Tuning a nanobody against an ABM domain-containing protein

The target was an ABM domain-containing protein, or possibly one domain of it: MDGTGRIGRLMMMRAQPGRGSELADALVRVAEGLRGFPGCELYLVSQDRSAPDTVRVTEVWADEAAAQAALAAPAADSTAPSVNDVLAMLAGPPERVDVVPLGGVGAGDAGR

The starting design was a 112-residue nanobody: EVQLVESGGGLVQAGGSLRLSCVASGIILDGHLNAWYRQPPGNERDWVATIKNAKLQYADSVKGRFTVSRDNAKNTLYLQMNSLEPEDTATYYCWDFNHNIWGQGTLVTVSS

In silico complex, binder last:
């Protein structure tokens, strides 16, 4: 409860040249599918202003189990990209930094 | 300690076959998103194949020639590579997305 078990991920994904906006749109659709998903506290998609083919995702999950359940869940609809579809758009592997969320504004605050 | 260790690389003539193995220790691969990537000499690491439960996906350049599989009893990811071409020459890496762990790679050289 007190922050024990909460996990965060900082994802950086580089699209194939010229496909940054397509990747960003795909990831926003992934985020839309997570609306109300149990334990998803933040899934923020951001396109790098200086490198438009680079897209970043900031994630906060209530615990590891929630993050794993989201990964296992089917796509929100038949046109939404899967994790595999996202990986296929990339110029290289996604970079992931696992972090411990310490707090902040807008990241799953209770009673807001 | 969590490790992924690739093996099975080597020198093979064009048209030949190889099977790569990726043995996991310290984690259980069952249910995970696992992938094979490859890094051709002087190039970036490129996506090859992904396995998640029963869902398999391949890069266009390897479809019909490569098969990814996982033996959960042996905690081992495989890449069967058939009809090898000189362009398949690369260091091959396995990846576990769920724990963000990479192997150290195994070199495949395809001679003409």
């Amino acid at each position: 409860m007190d922050g024990t078990g909460r996990i965060g991920r900082l994802m950086m994904m580089r699209a194939q040249p010229g496909r940054g906006s397509e990747l960003a749109d795909a990831l926003v659709r992934v985020a839309e599918g997570l609306r109300g998903f149990p334990g998803c506290e933040l899934y923020l998609v951001s396109q790098d202003r200086s490198a438009p083919d680079t897209v970043r995702v900031t994630e906060v999950w209530a615990d590891e189990a929630a993050a794993q359940a989201a990964l296992a869940a089917p796509a929100a609809d038949s046109t939404a990209p899967s994790v595999n579809d996202v990986l296929a758009m990339l110029a290289g592997p996604p970079e992931r930094v696992d972090v411990v969320p310490l707090g902040g504004v807008g990241a799953g605050d209770a009673g807001r | 300690e969590v490790q992924l260790v690739e093996s099975g690389g080597g020198l093979v003539q064009a048209g030949g076959s190889l099977r790569l193995s990726c043995v996991a220790s310290g984690i259980i691969l069952d249910g995970h998103l696992n992938a094979w990537y490859r890094q051709p000499p002087g190039n970036e690491r490129d996506w090859v194949a992904t396995i998640k439960n029963a869902k398999l996906q391949y890069a266009d350049s390897v479809k019909g020639r490569f098969t990814v599989s996982r033996d959960n009893a042996k905690n081992t990811l495989y890449l069967q590579m058939n009809s090898l071409e000189p362009e398949d020459t690369a260091t091959y890496y396995c990846w576990d997305f769920n724990h963000n762990i990479w192997g150290q790679g195994t070199l495949v050289t395809v001679s003409s």

All structures and binding effects here were computed, and only experiments could confirm them. Residues are numbered sequentially along each chain, not by an antibody scheme.

At the start, the binder's L33 in CDR1 lay against target L71 and V83. In CDR2, T50 and Q57 rested on the target's helical N84, while K52 and K55 hydrogen-bonded to the target's L71 backbone and S82, respectively. In CDR3, W95 covered target L87 and P94, F97 met target L71, N98 hydrogen-bonded to target Q68, and N100 leaned on the target's strand residue R96. From the framework, Y37, R45 and W102 gathered around target P93, W47 touched target A88, and E44 formed a salt bridge with target R14.

1. N98M+N100Y was predicted to be damaging. The two CDR3 asparagines had supplied hydrogen bonds to target Q68 and R96, and the variant could not be placed reliably. Methionine lacks asparagine's amide, so losing the bond to target Q68 may have contributed.

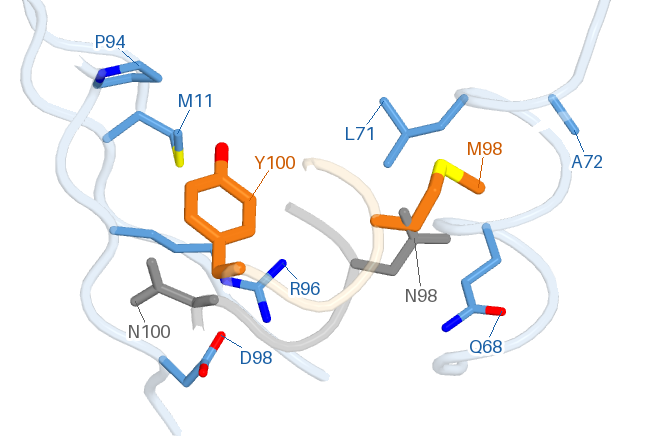
N98M+N100Y is shown near target Q68, L71 and R96, with old side chains gray, new ones orange and target residues blue. Throughout, dashed lines are the polar contacts of just the one model drawn; only those that persist from model to model count as bonds in the text.

2. With L33A+N98R, computed binding went down sharply, and no dependable pose emerged. Alanine probably could not reach target L71 and V83 as leucine had, while arginine put a long, charged chain where a short amide had met target Q68. The starting design stayed in place.

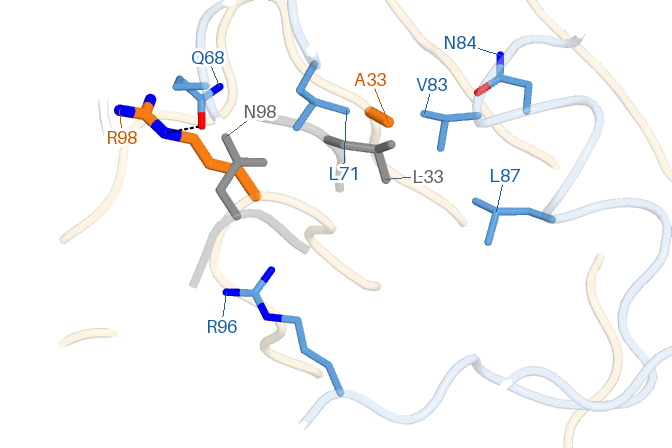
L33A+N98R appears beside target Q68, L71 and V83.

3. K52G+Q57N was expected to enhance affinity greatly. In CDR2, K52 had contacted target L71, whereas G52 made a backbone hydrogen bond to target N84. Q57 had merely rested on that residue, but the shorter N57 hydrogen-bonded to both it and target D85. The binder's N53 also gained a bond to the target's L71 backbone and contact with target S82. Together, the smaller residues seemed to let the loop settle against the helix. This became the best design so far.

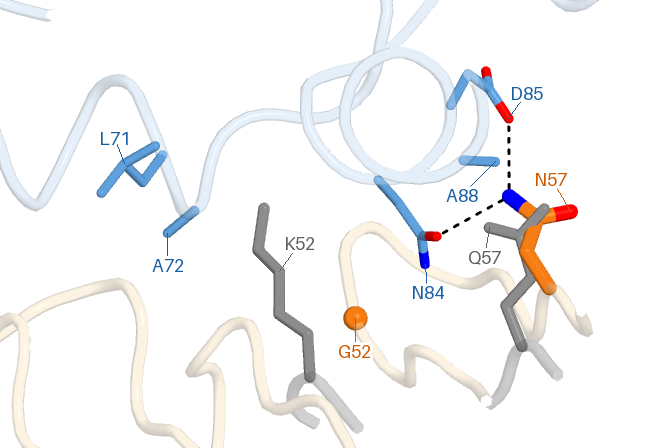
K52G+Q57N is drawn with target L71, N84 and D85.

4. F97I+N100D was predicted to be advantageous. F97 had nestled among target M11, L71, V83 and L87, while I97 only grazed the target. D100 stayed against target R96, whose positive charge may have suited it, although no salt bridge appeared. The binder's W47 gained contact with target L87, but several other contacts vanished, including G52's bond to target N84. The contacts did not readily explain the gain. Both changes were carried forward.

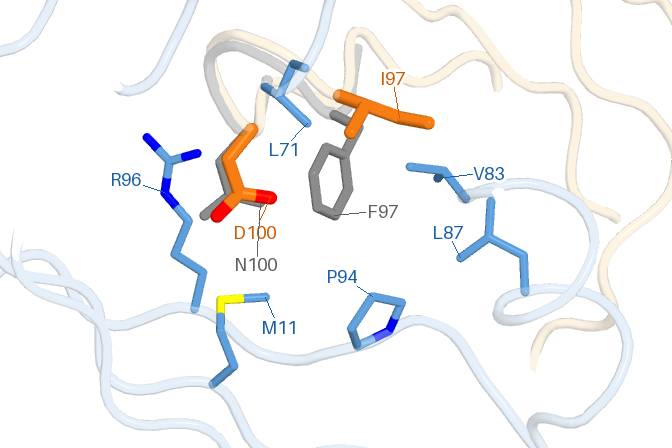
F97I+N100D is shown among target V83, L87 and R96.

5. After L33I+I97F, the modelled interaction got stronger. I33 touched target L71 and V83 as leucine had, and the restored ring at 97 covered target L71, V83 and L87, plausibly filling this hydrophobic patch better. In CDR2, G52 regained its bond to target N84, and N53 bonded to that residue's backbone. The best design so far now carried L33I+K52G+Q57N+N100D.

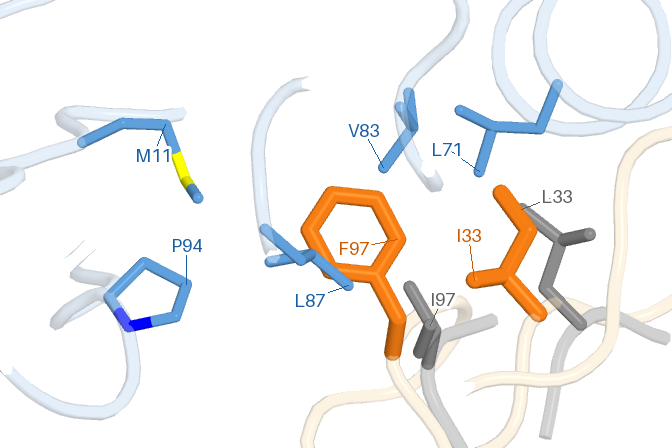
L33I+I97F appears with target L71, V83 and L87.

6. T50S+N57D was expected to reduce affinity. S50 still touched target N84, and D57 kept a hydrogen bond to it. However, the bond to target D85 gave way to a close pairing of negative charges, a likely source of repulsion. The binder's N53 also lost its bonds to the backbone of target L71 and N84.

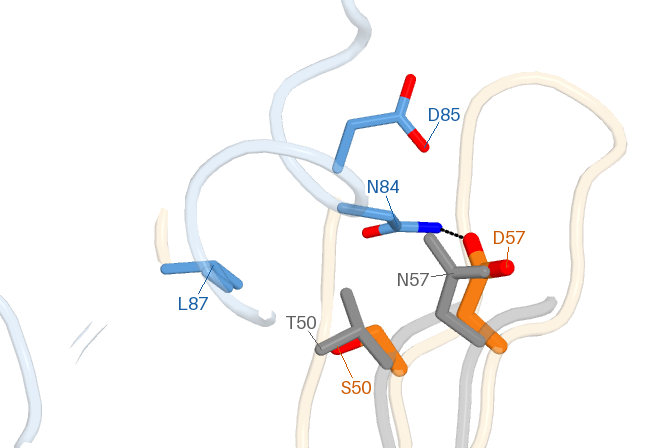
T50S+N57D is drawn beside target N84 and D85.

7. N53G+N57M made the modelled interaction much weaker. N53 had hydrogen-bonded to the backbone of target L71, V83 and N84, which glycine had no side chain to do. M57 gave up the bonds to target N84 and D85 and lay against target L87, L90 and G92 as the binder shifted. The new nonpolar contacts apparently could not replace the polar network.

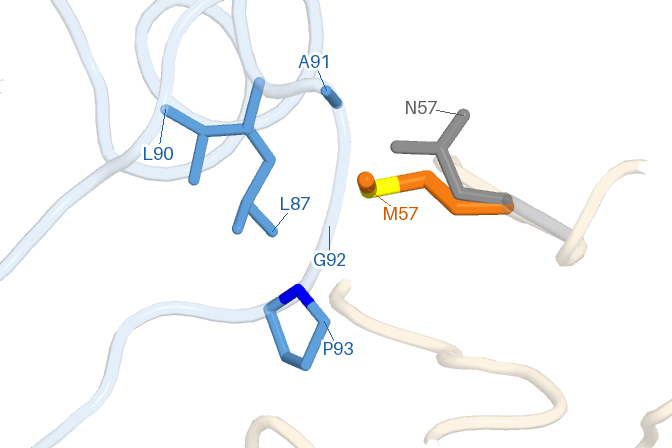
N57M is shown near target L87, L90 and G92, with the old binder laid onto the new pose.

8. N53M+D100K was predicted to be severely damaging. No trustworthy pose was found, leaving two plausible causes. Methionine removed the amide suited to the target's backbone at L71, V83 and N84, and lysine brought a positive charge to a position that had faced target R96.

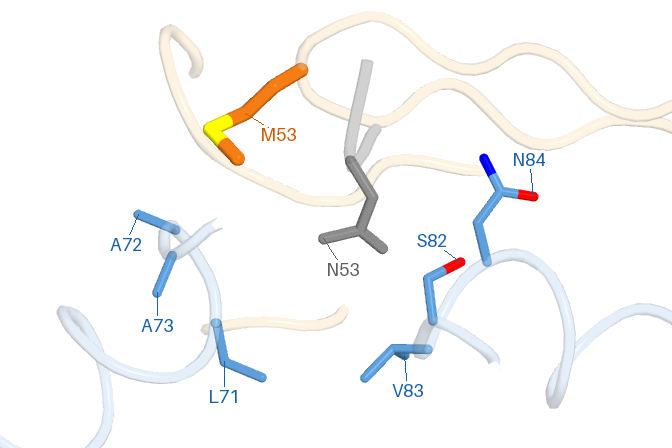
N53M appears near target L71, S82 and N84, with the variant laid onto the earlier design's pose.

9. For G52D+D100G, computed binding went down. D52 lost glycine's backbone bond to target N84, and G100 no longer held contact with target R96. The binder's I33 and N53 also lost interactions with target L71, suggesting that a side chain at 52 may have unsettled its neighbors.

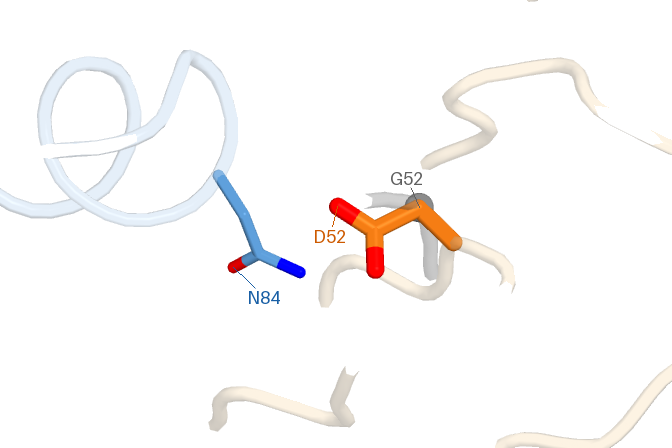
G52D is drawn next to target N84.

10. I33K+N98L was expected to reduce affinity greatly, and the binder's position became uncertain. Lysine probably fitted poorly against the hydrophobic target residues L71 and V83, while leucine could not reproduce N98's side-chain hydrogen bond to target Q68.

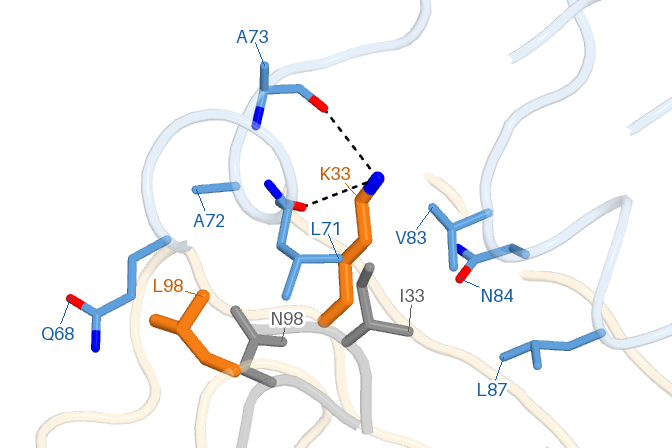
I33K+N98L is shown with target Q68, L71 and V83.

11. With N57V+N98Y, the modelled interaction got far weaker. V57 still touched target N84, and Y98 lay against target Q68 and L71, keeping its backbone bond to target R96. Yet the hydrogen bonds from these positions to target N84, D85 and Q68 were gone. Contact alone seemed a poor substitute at these polar sites.

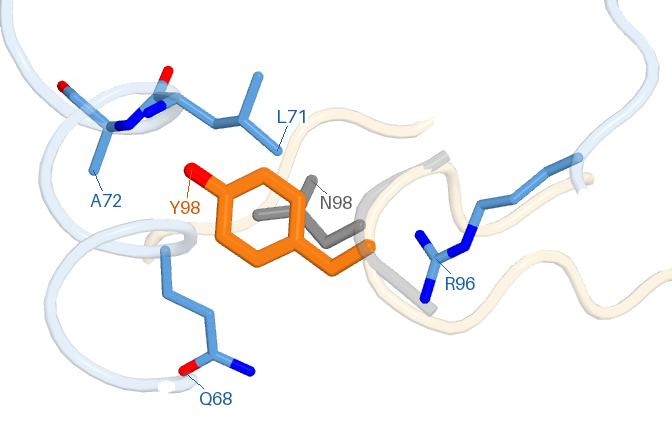
N98Y appears beside target Q68, L71 and R96.

12. N57Q+F97Y was predicted to be damaging. The longer Q57 bonded to target D85 but no longer to target N84. Y97 covered the same hydrophobic residues as phenylalanine, with no target bond for its hydroxyl. The binder's I33 and N53 lost interactions with target L71, so even these modest enlargements may have disturbed the fit.

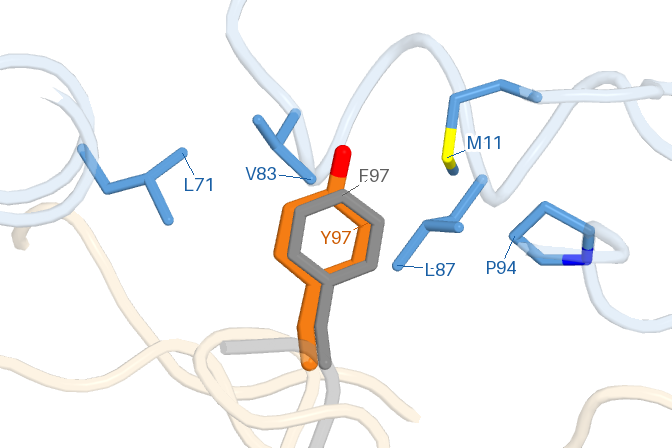
F97Y is drawn among target L71, V83 and L87.

13. L56V+F97A sent computed binding steeply down. Position 56 in CDR2 only brushed target N84 before and after, whereas A97 gave up the ring's close fit against target L71, V83 and L87. Uncovering that patch was the likelier cause, though the trial did not separate the changes.

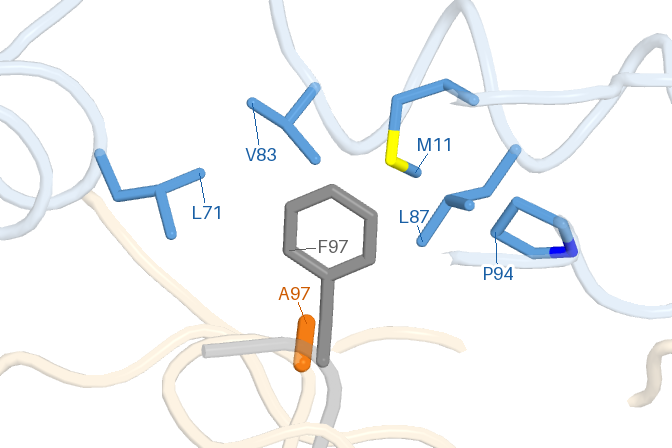
F97A is shown facing target L71, V83 and L87.

14. H32N+G52I was expected to reduce affinity substantially. Neither residue at CDR1 position 32 made lasting contact with the target. I52 pressed on target N84 without glycine's backbone bond, and the binder's N53 lost its bonds to target L71 and N84. The branched side chain may have crowded the loop.

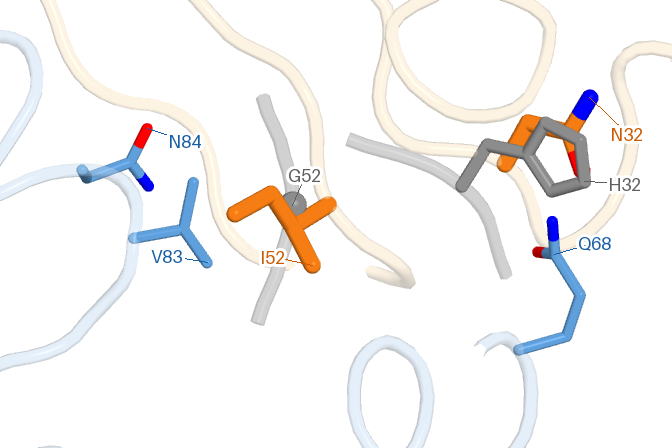
H32N+G52I appears with target Q68, V83 and N84.

15. After G52S+F97G, computed binding went down markedly. S52 could still hydrogen-bond to target N84, but G97 scarcely reached the target, and the binder's I33 and N53 lost interactions with target L71. As with alanine at 97, too little side chain probably remained to cover the hydrophobic patch.

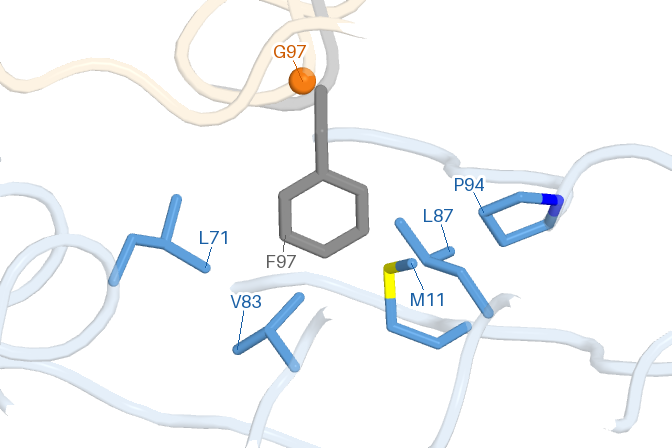
F97G is drawn near target L71, V83 and L87.

16. G52Y+D100N was predicted to be highly damaging. Y52 bonded to the target's L71 backbone instead of target N84, while the binder's N53 lost its own bond there and its contact with target S82. N100 still rested on target R96, now without a complementary charge. Both the added bulk and the lost charge may have mattered.

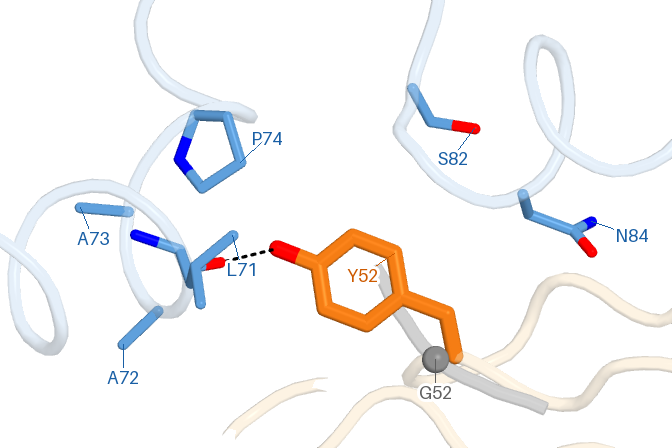
G52Y is shown beside target L71, S82 and N84.

The best design overall came from trial 5 and carried L33I+K52G+Q57N+N100D, with a confidently modelled interface and much stronger predicted binding than the start: EVQLVESGGGLVQAGGSLRLSCVASGIILDGHINAWYRQPPGNERDWVATIGNAKLNYADSVKGRFTVSRDNAKNTLYLQMNSLEPEDTATYYCWDFNHDIWGQGTLVTVSS

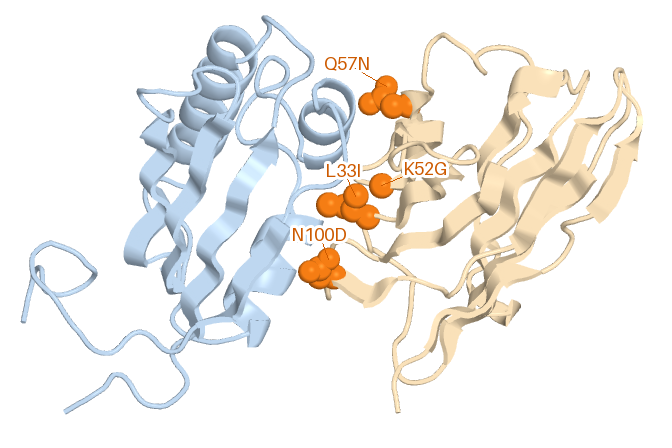
The whole final complex is shown with the target pale blue, the binder pale orange and the side chains that differ from the start as orange spheres.

For this target, the predictions favored hydrophobic cover bordered by short polar side chains, although paired changes left individual contributions uncertain. The target's L71, V83 and L87 were best served by a branched aliphatic residue at binder position 33 and phenylalanine at 97. The binder's unchanged aromatics Y37, W47, W95 and W102 extended that cover over target A88, P93 and P94.

Around target N84 and D85, the predictions favored glycine at binder position 52 and hydrogen-bonding asparagines at 53 and 57. In CDR3, they favored asparagine at 98 for target Q68 and, more tentatively, aspartate at 100 beside target R96. They argued against a side chain at 52, a tiny or positively charged residue at 33, alanine or glycine at 97, and replacing the asparagines at 53, 57 or 98. Like charges facing target D85 or R96 were also disfavored.